Designing a minibinder against a bacterial CB1 cannabinoid receptor-interacting protein 1

A protein surface built from β-strands and loops poses an awkward chemical problem. Its exposed backbone and polar side chains already have partners in water, so a binder must replace the hydrogen bonds it breaks while also covering the nonpolar groups between them. The site studied here mixed arginines with aromatic and aliphatic residues. It belonged to CB1 cannabinoid receptor-interacting protein 1 from an unclassified member of the Flavobacteriaceae, and the sequence used may represent just one domain.

The target sequence was: MMKAKLHTVDGIDYLTFKVNEEVGITQLPVITKGTRQGTNAWNWNGSLDKPTLKPSIRTRYYNGKEMTEIHYWLNDGVCQCLSDCKDGNAGKNIELIEMT

The starting design, a minibinder of 77 residues, was: NLVEMTVPVPDKRQLTDEQIKETRAKLRERLGPDYEVVGVEAVTLGDDDVVMVRFRTSLVRGAKERVARVLREILAQ

This is the structural model for those sequences.
């Protein structure tokens, strides 16, 4: 049951996961042994099933009406949404949708 | 179908909401009608952003590379 996928472009590893239908797909550079040194990237626990990223993730996106924002810790495949979210998710936990 | 592409913002900066909208518009203009830019989003890491673009195109070869190149050029300006 995979919550994320990993792929490489030009020596940079990217982790792709789906938060929910509104936020959608998120694709971020992550640090692995294959990640080119000096790349600004998230620290990753190496798990596709229960991904953990550090530091927190702040995404600004268009929700169909306005620019809005989600801010969360990704811990073991769960988005723990911080109190400063602007999109109505403050304080919520959102489990990542399975990637196929 | 839908393709996701992510590039870092050069010079270690964060984009404003208006810069995100402007980037989307410039990307649409530069890529032309063979590309449908569905969305442009900023994800913040510390003091810096990465930009994720979602797009569709019927073109097979070199599409990701062209979008990435054009996006990097826009972000460098």
């Amino acid at each position: 049951m995979m919550k994320a996928k990993l792929h490489t472009v030009d020596g940079i590893d990217y982790l792709t996961f789906k938060v929910n239908e509104e936020v959608g797909i998120t694709q971020l550079p992550v640090i692995t042994k294959g990640t080119r040194q000096g790349t600004n990237a998230w620290n990753w626990n190496g798990s596709l099933d229960k991904p953990t990223l550090k530091p927190s993730i702040r995404t600004r996106y268009y929700n169909g009406k306005e620019m809005t924002e989600i801010h969360y810790w990704l811990n073991d495949g769960v988005c723990q949404c911080l109190s400063d979210c602007k999109d109505g998710n403050a304080g919520k936990n959102i489990e990542l949708i399975e990637m196929t | 179908n839908l393709v996701e592409m992510t590039v870092p913002v050069p010079d270690k900066r964060q984009l404003t909401d208006e810069q995100i909208k402007e980037t989307r518009a410039k990307l649409r203009e530069r890529l032309g009608p063979d590309y449908e830019v569905v969305g442009v989003e900023a994800v913040t890491l510390g003091d810096d952003d990465v930009v994720m673009v979602r797009f569709r195109t019927s073109l097979v070869r070199g599409a990701k590379e062209r979008v990435a190149r054009v996006l990097r050029e826009i972000l460098a300006q």

All the structures and effects described here were computed, and none was confirmed by experiment.

In the starting model, the binder's second strand paired with the target's backbone at Arg58 and Arg60. Its first helix lay against the target's Arg60 and Met67, and its first and third strands faced the stretch from Ile25 to Pro29. Each mutant carried one substitution in the binder and was compared with the baseline, meaning the best design up to that point.

The first mutant, Met52→Leu, was expected to be a much weaker binder than the starting design. From the binder's third strand, Met52 had rested against the target's Ile25, Thr26 and Gln27, whereas the mutant could not be placed on the target with confidence. Leucine is similarly hydrophobic, but it is branched and shorter, so the reach and flexibility of methionine may have been what suited this surface.

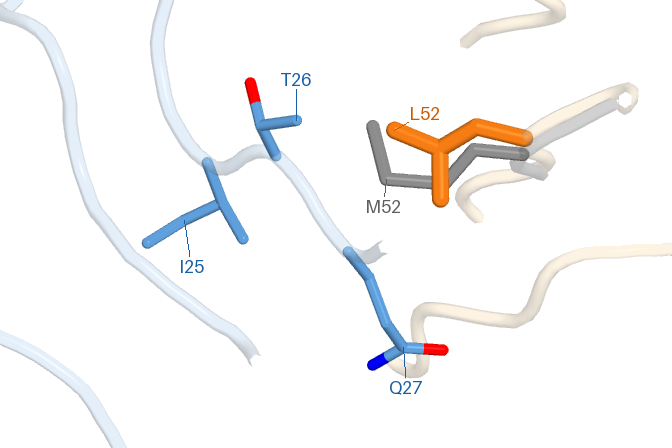
The Met52→Leu substitution beside the target's Ile25, Thr26 and Gln27, with the old side chain in gray, the new one in orange and target residues in blue. Throughout, dashed lines are the polar contacts of just the one model drawn; some don't hold up in repeat predictions, and the text doesn't count them.

Thr44→Tyr also gave what was expected to be a far weaker binder. In the second strand, Thr44 had paired its backbone with that of the target's Arg58, and had hydrogen-bonded to and leaned on that arginine's side chain. No reliable arrangement emerged for the mutant. Threonine favors strands and holds its hydroxyl near the backbone, while tyrosine puts it beyond a large ring, probably too far out for the same role.

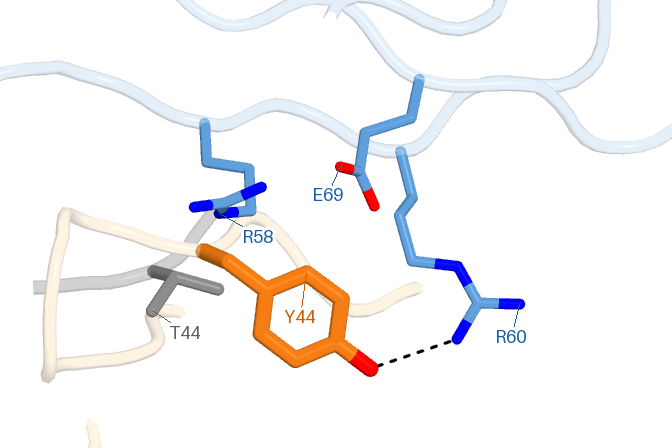
Thr44→Tyr, shown with the target's Arg58, Arg60 and Glu69.

With Asp17→Ser, in the first helix, the expectation was again a much weaker binder. Asp17 had formed a salt bridge with the target's Arg60 and touched Met67. The mutant's position on the target was uncertain, but a short, neutral serine cannot offer an ion pair, which suggested that the negative charge mattered here.

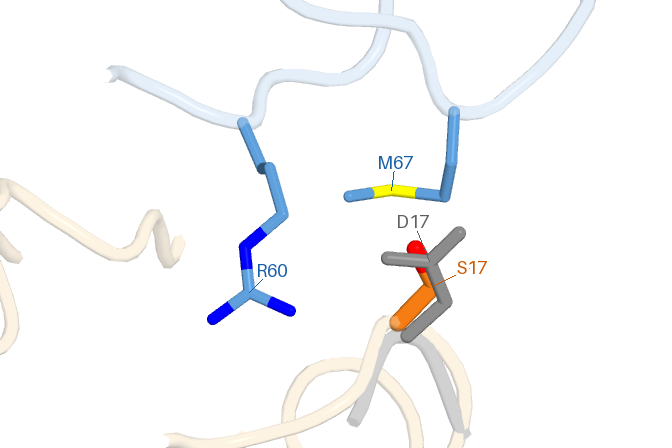
Asp17→Ser near the target's Arg60 and Met67, with the mutant superimposed on the earlier design's pose.

One helical turn along, Ile20→Ser was likewise expected to be a far weaker binder. Ile20 had nestled against the target's Arg60 and Met67, and the mutant yielded no trustworthy model of the complex. An arginine has a hydrocarbon stem as well as a charged tip, and serine presumably had too little nonpolar surface to cover that stem and the neighboring methionine.

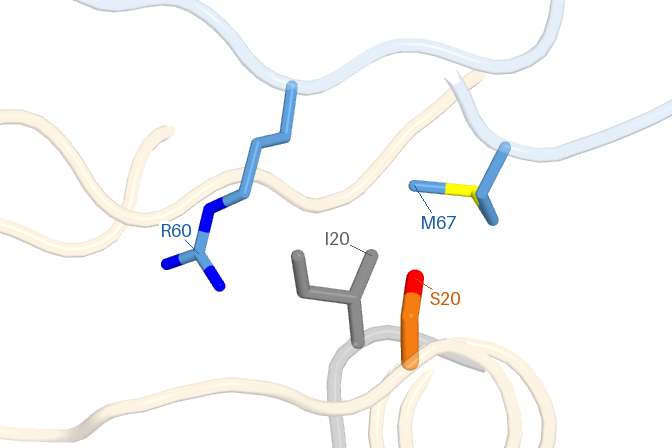
Ile20→Ser overlaid on the earlier design's pose, alongside the target's Arg60 and Met67.

Lys21→Leu was expected to be a much stronger binder. At this position in the same helix, lysine had only grazed the target's Met67, but leucine settled against both Met67 and Tyr62. A methionine and an aromatic ring make good neighbors for a compact hydrocarbon, and covering them without bringing a charge along was the likely benefit. This mutant became the baseline.

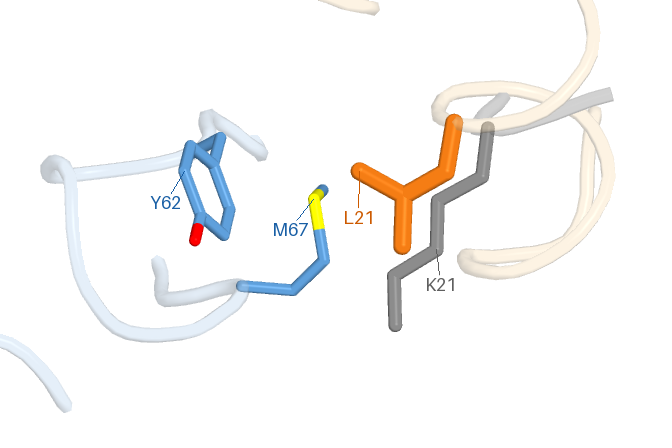
Lys21→Leu with the target's Tyr62 and Met67.

Against that new baseline, Ala42→Tyr was expected to be a far weaker binder. Ala42, in the second strand, had made a backbone hydrogen bond with the target's Arg60. Tyrosine kept it and added contact with the arginine, and the binder's Asp48 gained some packing against the target's Asn40. However, the binder's Asp49 lost its salt bridge to Arg60, and Thr44 lost its side-chain interactions with Arg58. The ring seemed to have disturbed the arrangement around both arginines.

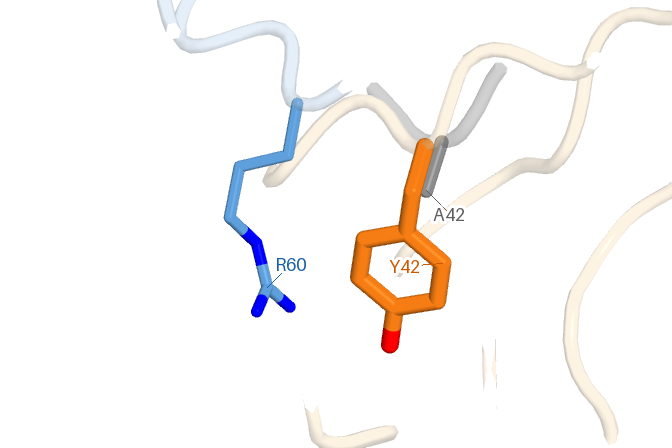
Ala42→Tyr next to the target's Arg60.

A much weaker binder was also expected from Ala42→Glu. Glutamate preserved the backbone bond and formed its own salt bridge with the target's Arg60, but the binder's first strand rearranged. Glu4 left the target's Ile25, and Thr6 gave up Tyr14 and its bond to the Gln27 backbone. In exchange, Thr6 met Ile25, and the binder's Pro8 met Tyr14 and Gln27. Since both larger residues fared badly despite adding a local contact, position 42 probably needed to stay small.

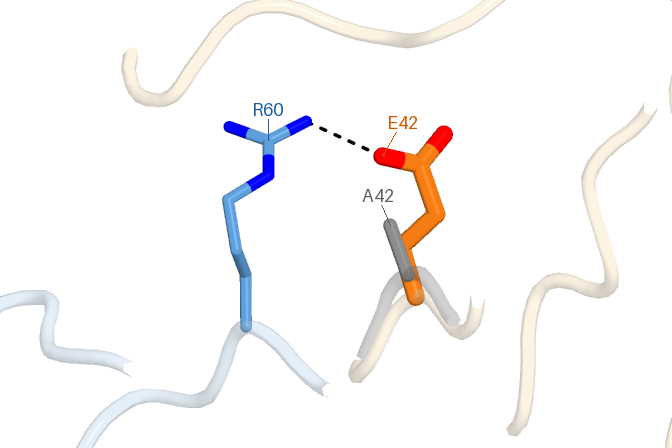
Ala42→Glu and the target's Arg60.

Back in the helix, Ile20→Thr was expected to be a far weaker binder. Threonine still reached the target's Met67 but no longer lay against Arg60. The binder's Asp17 lost its salt bridge to that arginine, and Thr44 switched its side-chain hydrogen bond from Arg58 to Arg60. Together with the serine result, this suggested that the nonpolar bulk of isoleucine helped hold Arg60 where its partners could reach it.

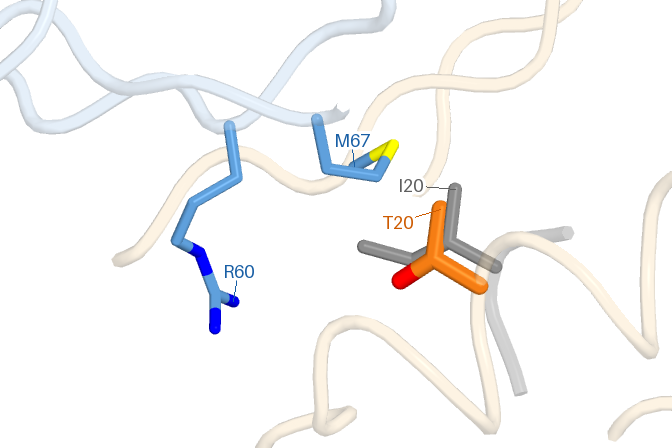
Ile20→Thr, drawn with the target's Arg60 and Met67.

Leu45→Ile was expected to be about as strong a binder as the baseline. Both side chains, projecting from the second strand, sat against the target's Asn40, Ala41, Trp42 and Pro55. That patch apparently accepted either branching pattern at this size. With no clear gain, leucine stayed.

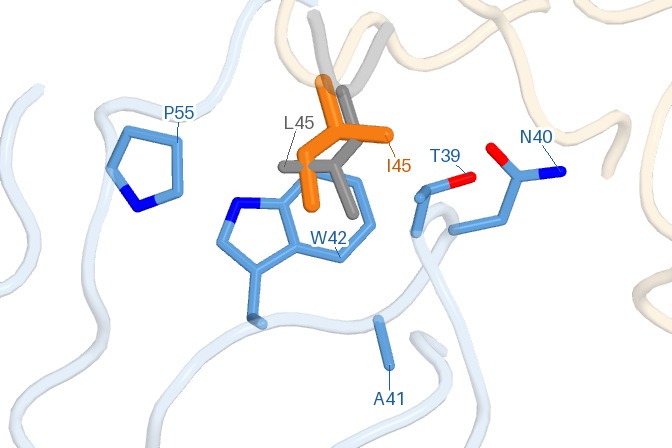
Leu45→Ile among the target's Thr39, Asn40, Ala41, Trp42 and Pro55.

For Glu41→Tyr, the expected result was a stronger binder. In the second strand, both glutamate and tyrosine lay against the target's Thr59 and Tyr61, so the difference may have been in the quality of the contact. An aromatic ring can cover a threonine methyl and another ring without the cost of partly drying out a carboxylate. Tyr41 joined Leu21 in the baseline.

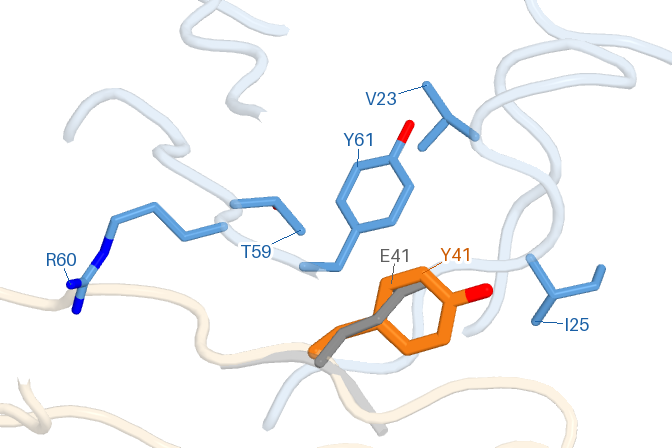
Glu41→Tyr with the target's Val23, Ile25, Thr59, Arg60 and Tyr61.

Met52→Val was expected to be a weaker binder. Valine kept contact with the target's Gln27 but fell short of Ile25 and Thr26, which methionine had reached. Like the leucine mutant, it pointed to the value of a long, unbranched side chain here. The smaller setback did not show that valine was preferable to leucine, because the baselines differed.

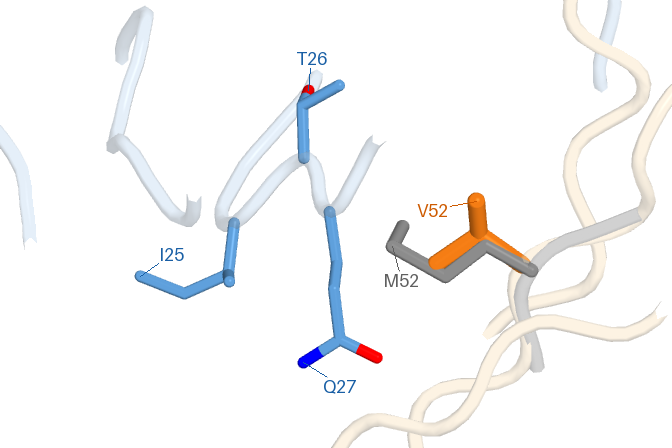
Met52→Val facing the target's Ile25, Thr26 and Gln27.

In the first strand, Met5→Ile was expected to be neither a stronger nor a weaker binder. Each residue merely brushed the target's Gln27, so there was probably little interaction to gain or lose. Methionine was retained.

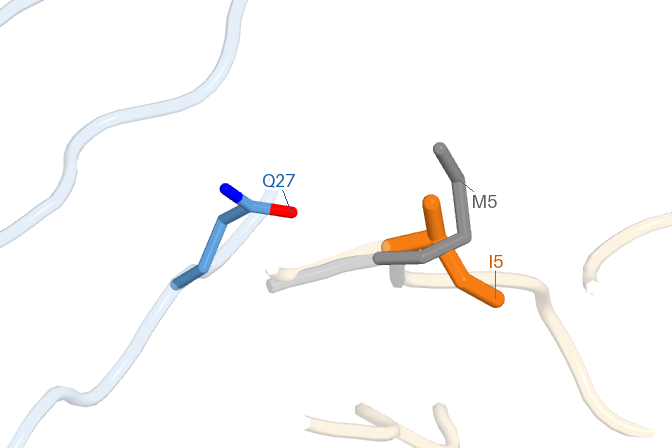
Met5→Ile near the target's Gln27.

Next door, Glu4→Leu gave what was expected to be a comparable binder. Glutamate had touched the target's Ile25, and leucine touched Gln27 as well. The added contact and the removal of a charge brought no evident benefit, so the baseline was unchanged.

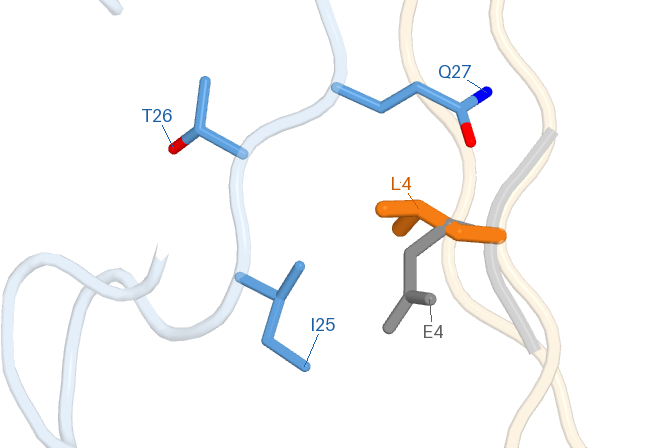
Glu4→Leu alongside the target's Ile25, Thr26 and Gln27.

Leu45→Phe was expected to be a weaker binder. Phenylalanine met the target's Asn40, Ala41, Trp42 and Pro55 just as leucine had, so the identity of the partners did not explain the decline. Given that isoleucine was tolerated, the larger, rigid ring may simply have fitted less comfortably than a medium-sized aliphatic group.

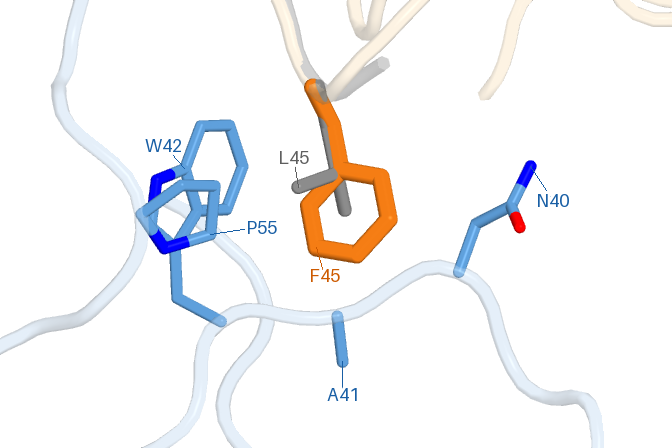
Leu45→Phe with the target's Asn40, Ala41, Trp42 and Pro55.

Glu4→Gln was expected to be much the same in binding strength as the baseline, and was not kept. Like leucine, glutamine maintained the contact with the target's Ile25 and added Gln27. Charged, neutral polar and nonpolar residues had now performed alike, implying that this first-strand position contributed little.

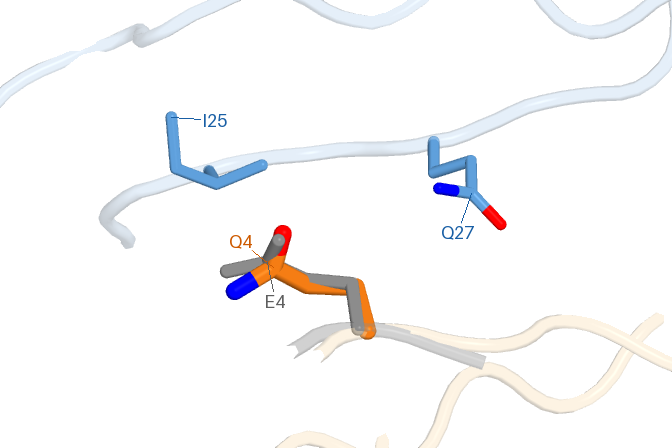
Glu4→Gln beside the target's Ile25 and Gln27.

An equally strong binder, more or less, was expected from Arg24→Ala in the first helix. Arginine had leaned on the target's Tyr62, while alanine made no lasting contact. That interaction appeared dispensable, perhaps because the binder's Leu21 already covered part of the ring. Arg24 nevertheless remained, since removing it gained nothing.

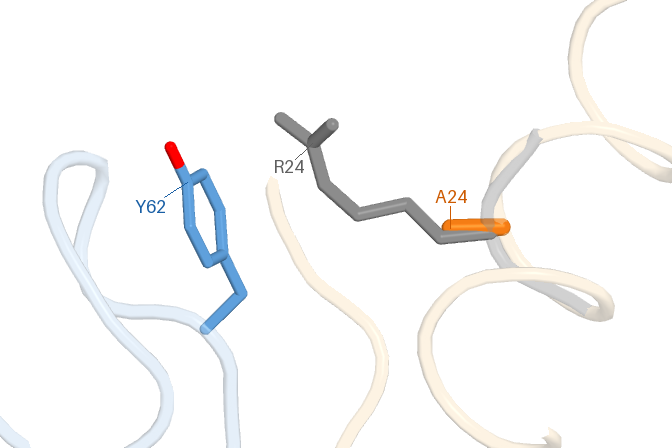
Arg24→Ala and the target's Tyr62.

Asp11→Leu, in the loop leading toward the first helix, was expected to be a stronger binder. Neither residue made steady contact with the target, so the contacts offered no explanation. An indirect effect on the loop's shape was possible but remained a guess. The substitution was carried into the baseline.

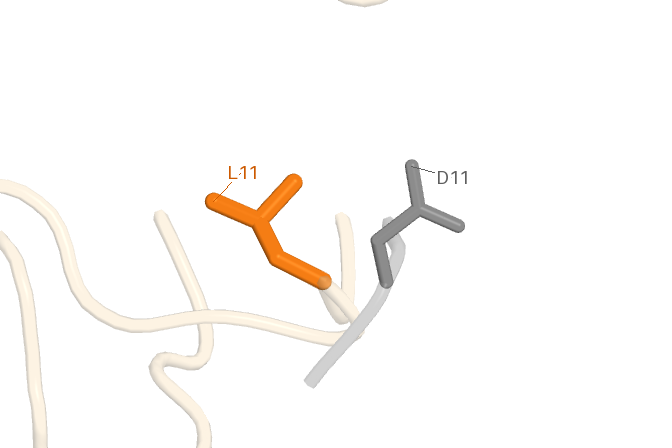
Asp11→Leu, with the old binder superimposed on the new pose and no target residue near enough to be drawn.

Val50→Glu was expected to be a binder of similar strength to that baseline. From the third strand, valine had rested on the target's Pro29. Glutamate kept this contact and also packed against and hydrogen-bonded to Tyr14. The new bond may only have repaid the cost of taking the carboxylate partly out of water, and valine was kept.

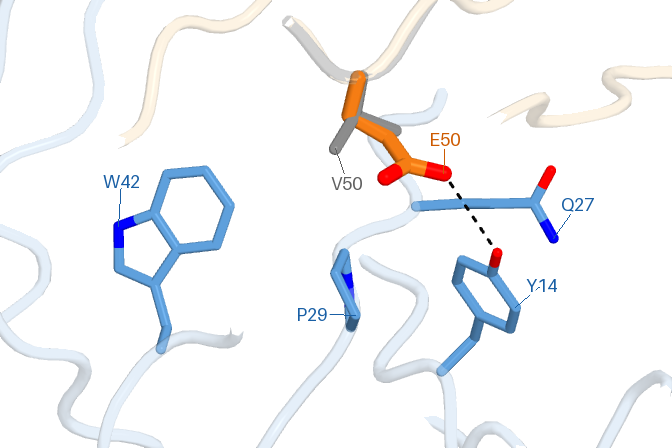
Val50→Glu with the target's Tyr14, Gln27, Pro29 and Trp42.

The best design overall was therefore Asp11→Leu + Lys21→Leu + Glu41→Tyr. It was expected to be a much stronger binder than the starting design, and its interface was modelled with confidence.

Its sequence was: NLVEMTVPVPLKRQLTDEQILETRAKLRERLGPDYEVVGVYAVTLGDDDVVMVRFRTSLVRGAKERVARVLREILAQ

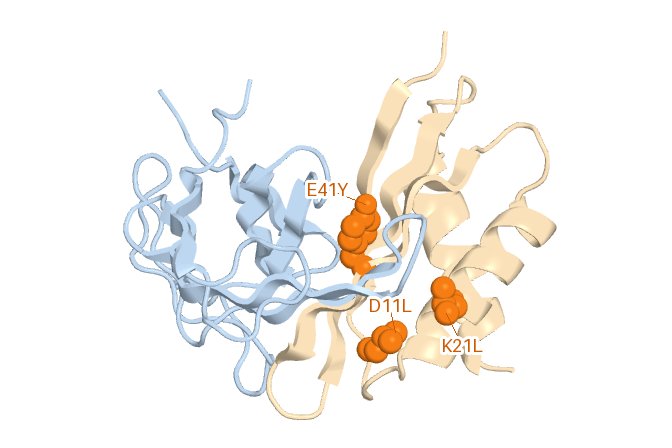
The whole final complex, with the target in pale blue, the binder in pale orange and the side chains that differ from the start as orange spheres.

In sum, the predictions favored a binder that paired its strand with the target's Arg58 and Arg60 and preserved the side chains around them. That meant a small alanine at binder position 42, a compact hydrogen-bonding threonine at 44, a negative charge at 17 and a substantial hydrophobic residue at 20. Around this center, they favored leucine at 21 against the target's Tyr62 and Met67, tyrosine at 41 against Thr59 and Tyr61, leucine or isoleucine at 45 near Trp42, and a long, flexible methionine at 52 by Thr26 and Gln27. Leucine at binder position 11 was favored for reasons that stayed unclear, while positions 4, 5, 24 and 50 tolerated the replacements tried.

The changes to avoid, by the same predictions, were larger residues at binder position 42, rings at 44 or 45, small polar residues at 20, loss of the charge at 17, and shorter, branched residues at 52. An added contact was no guarantee of stronger predicted binding, least of all when it came at the expense of interactions already in place.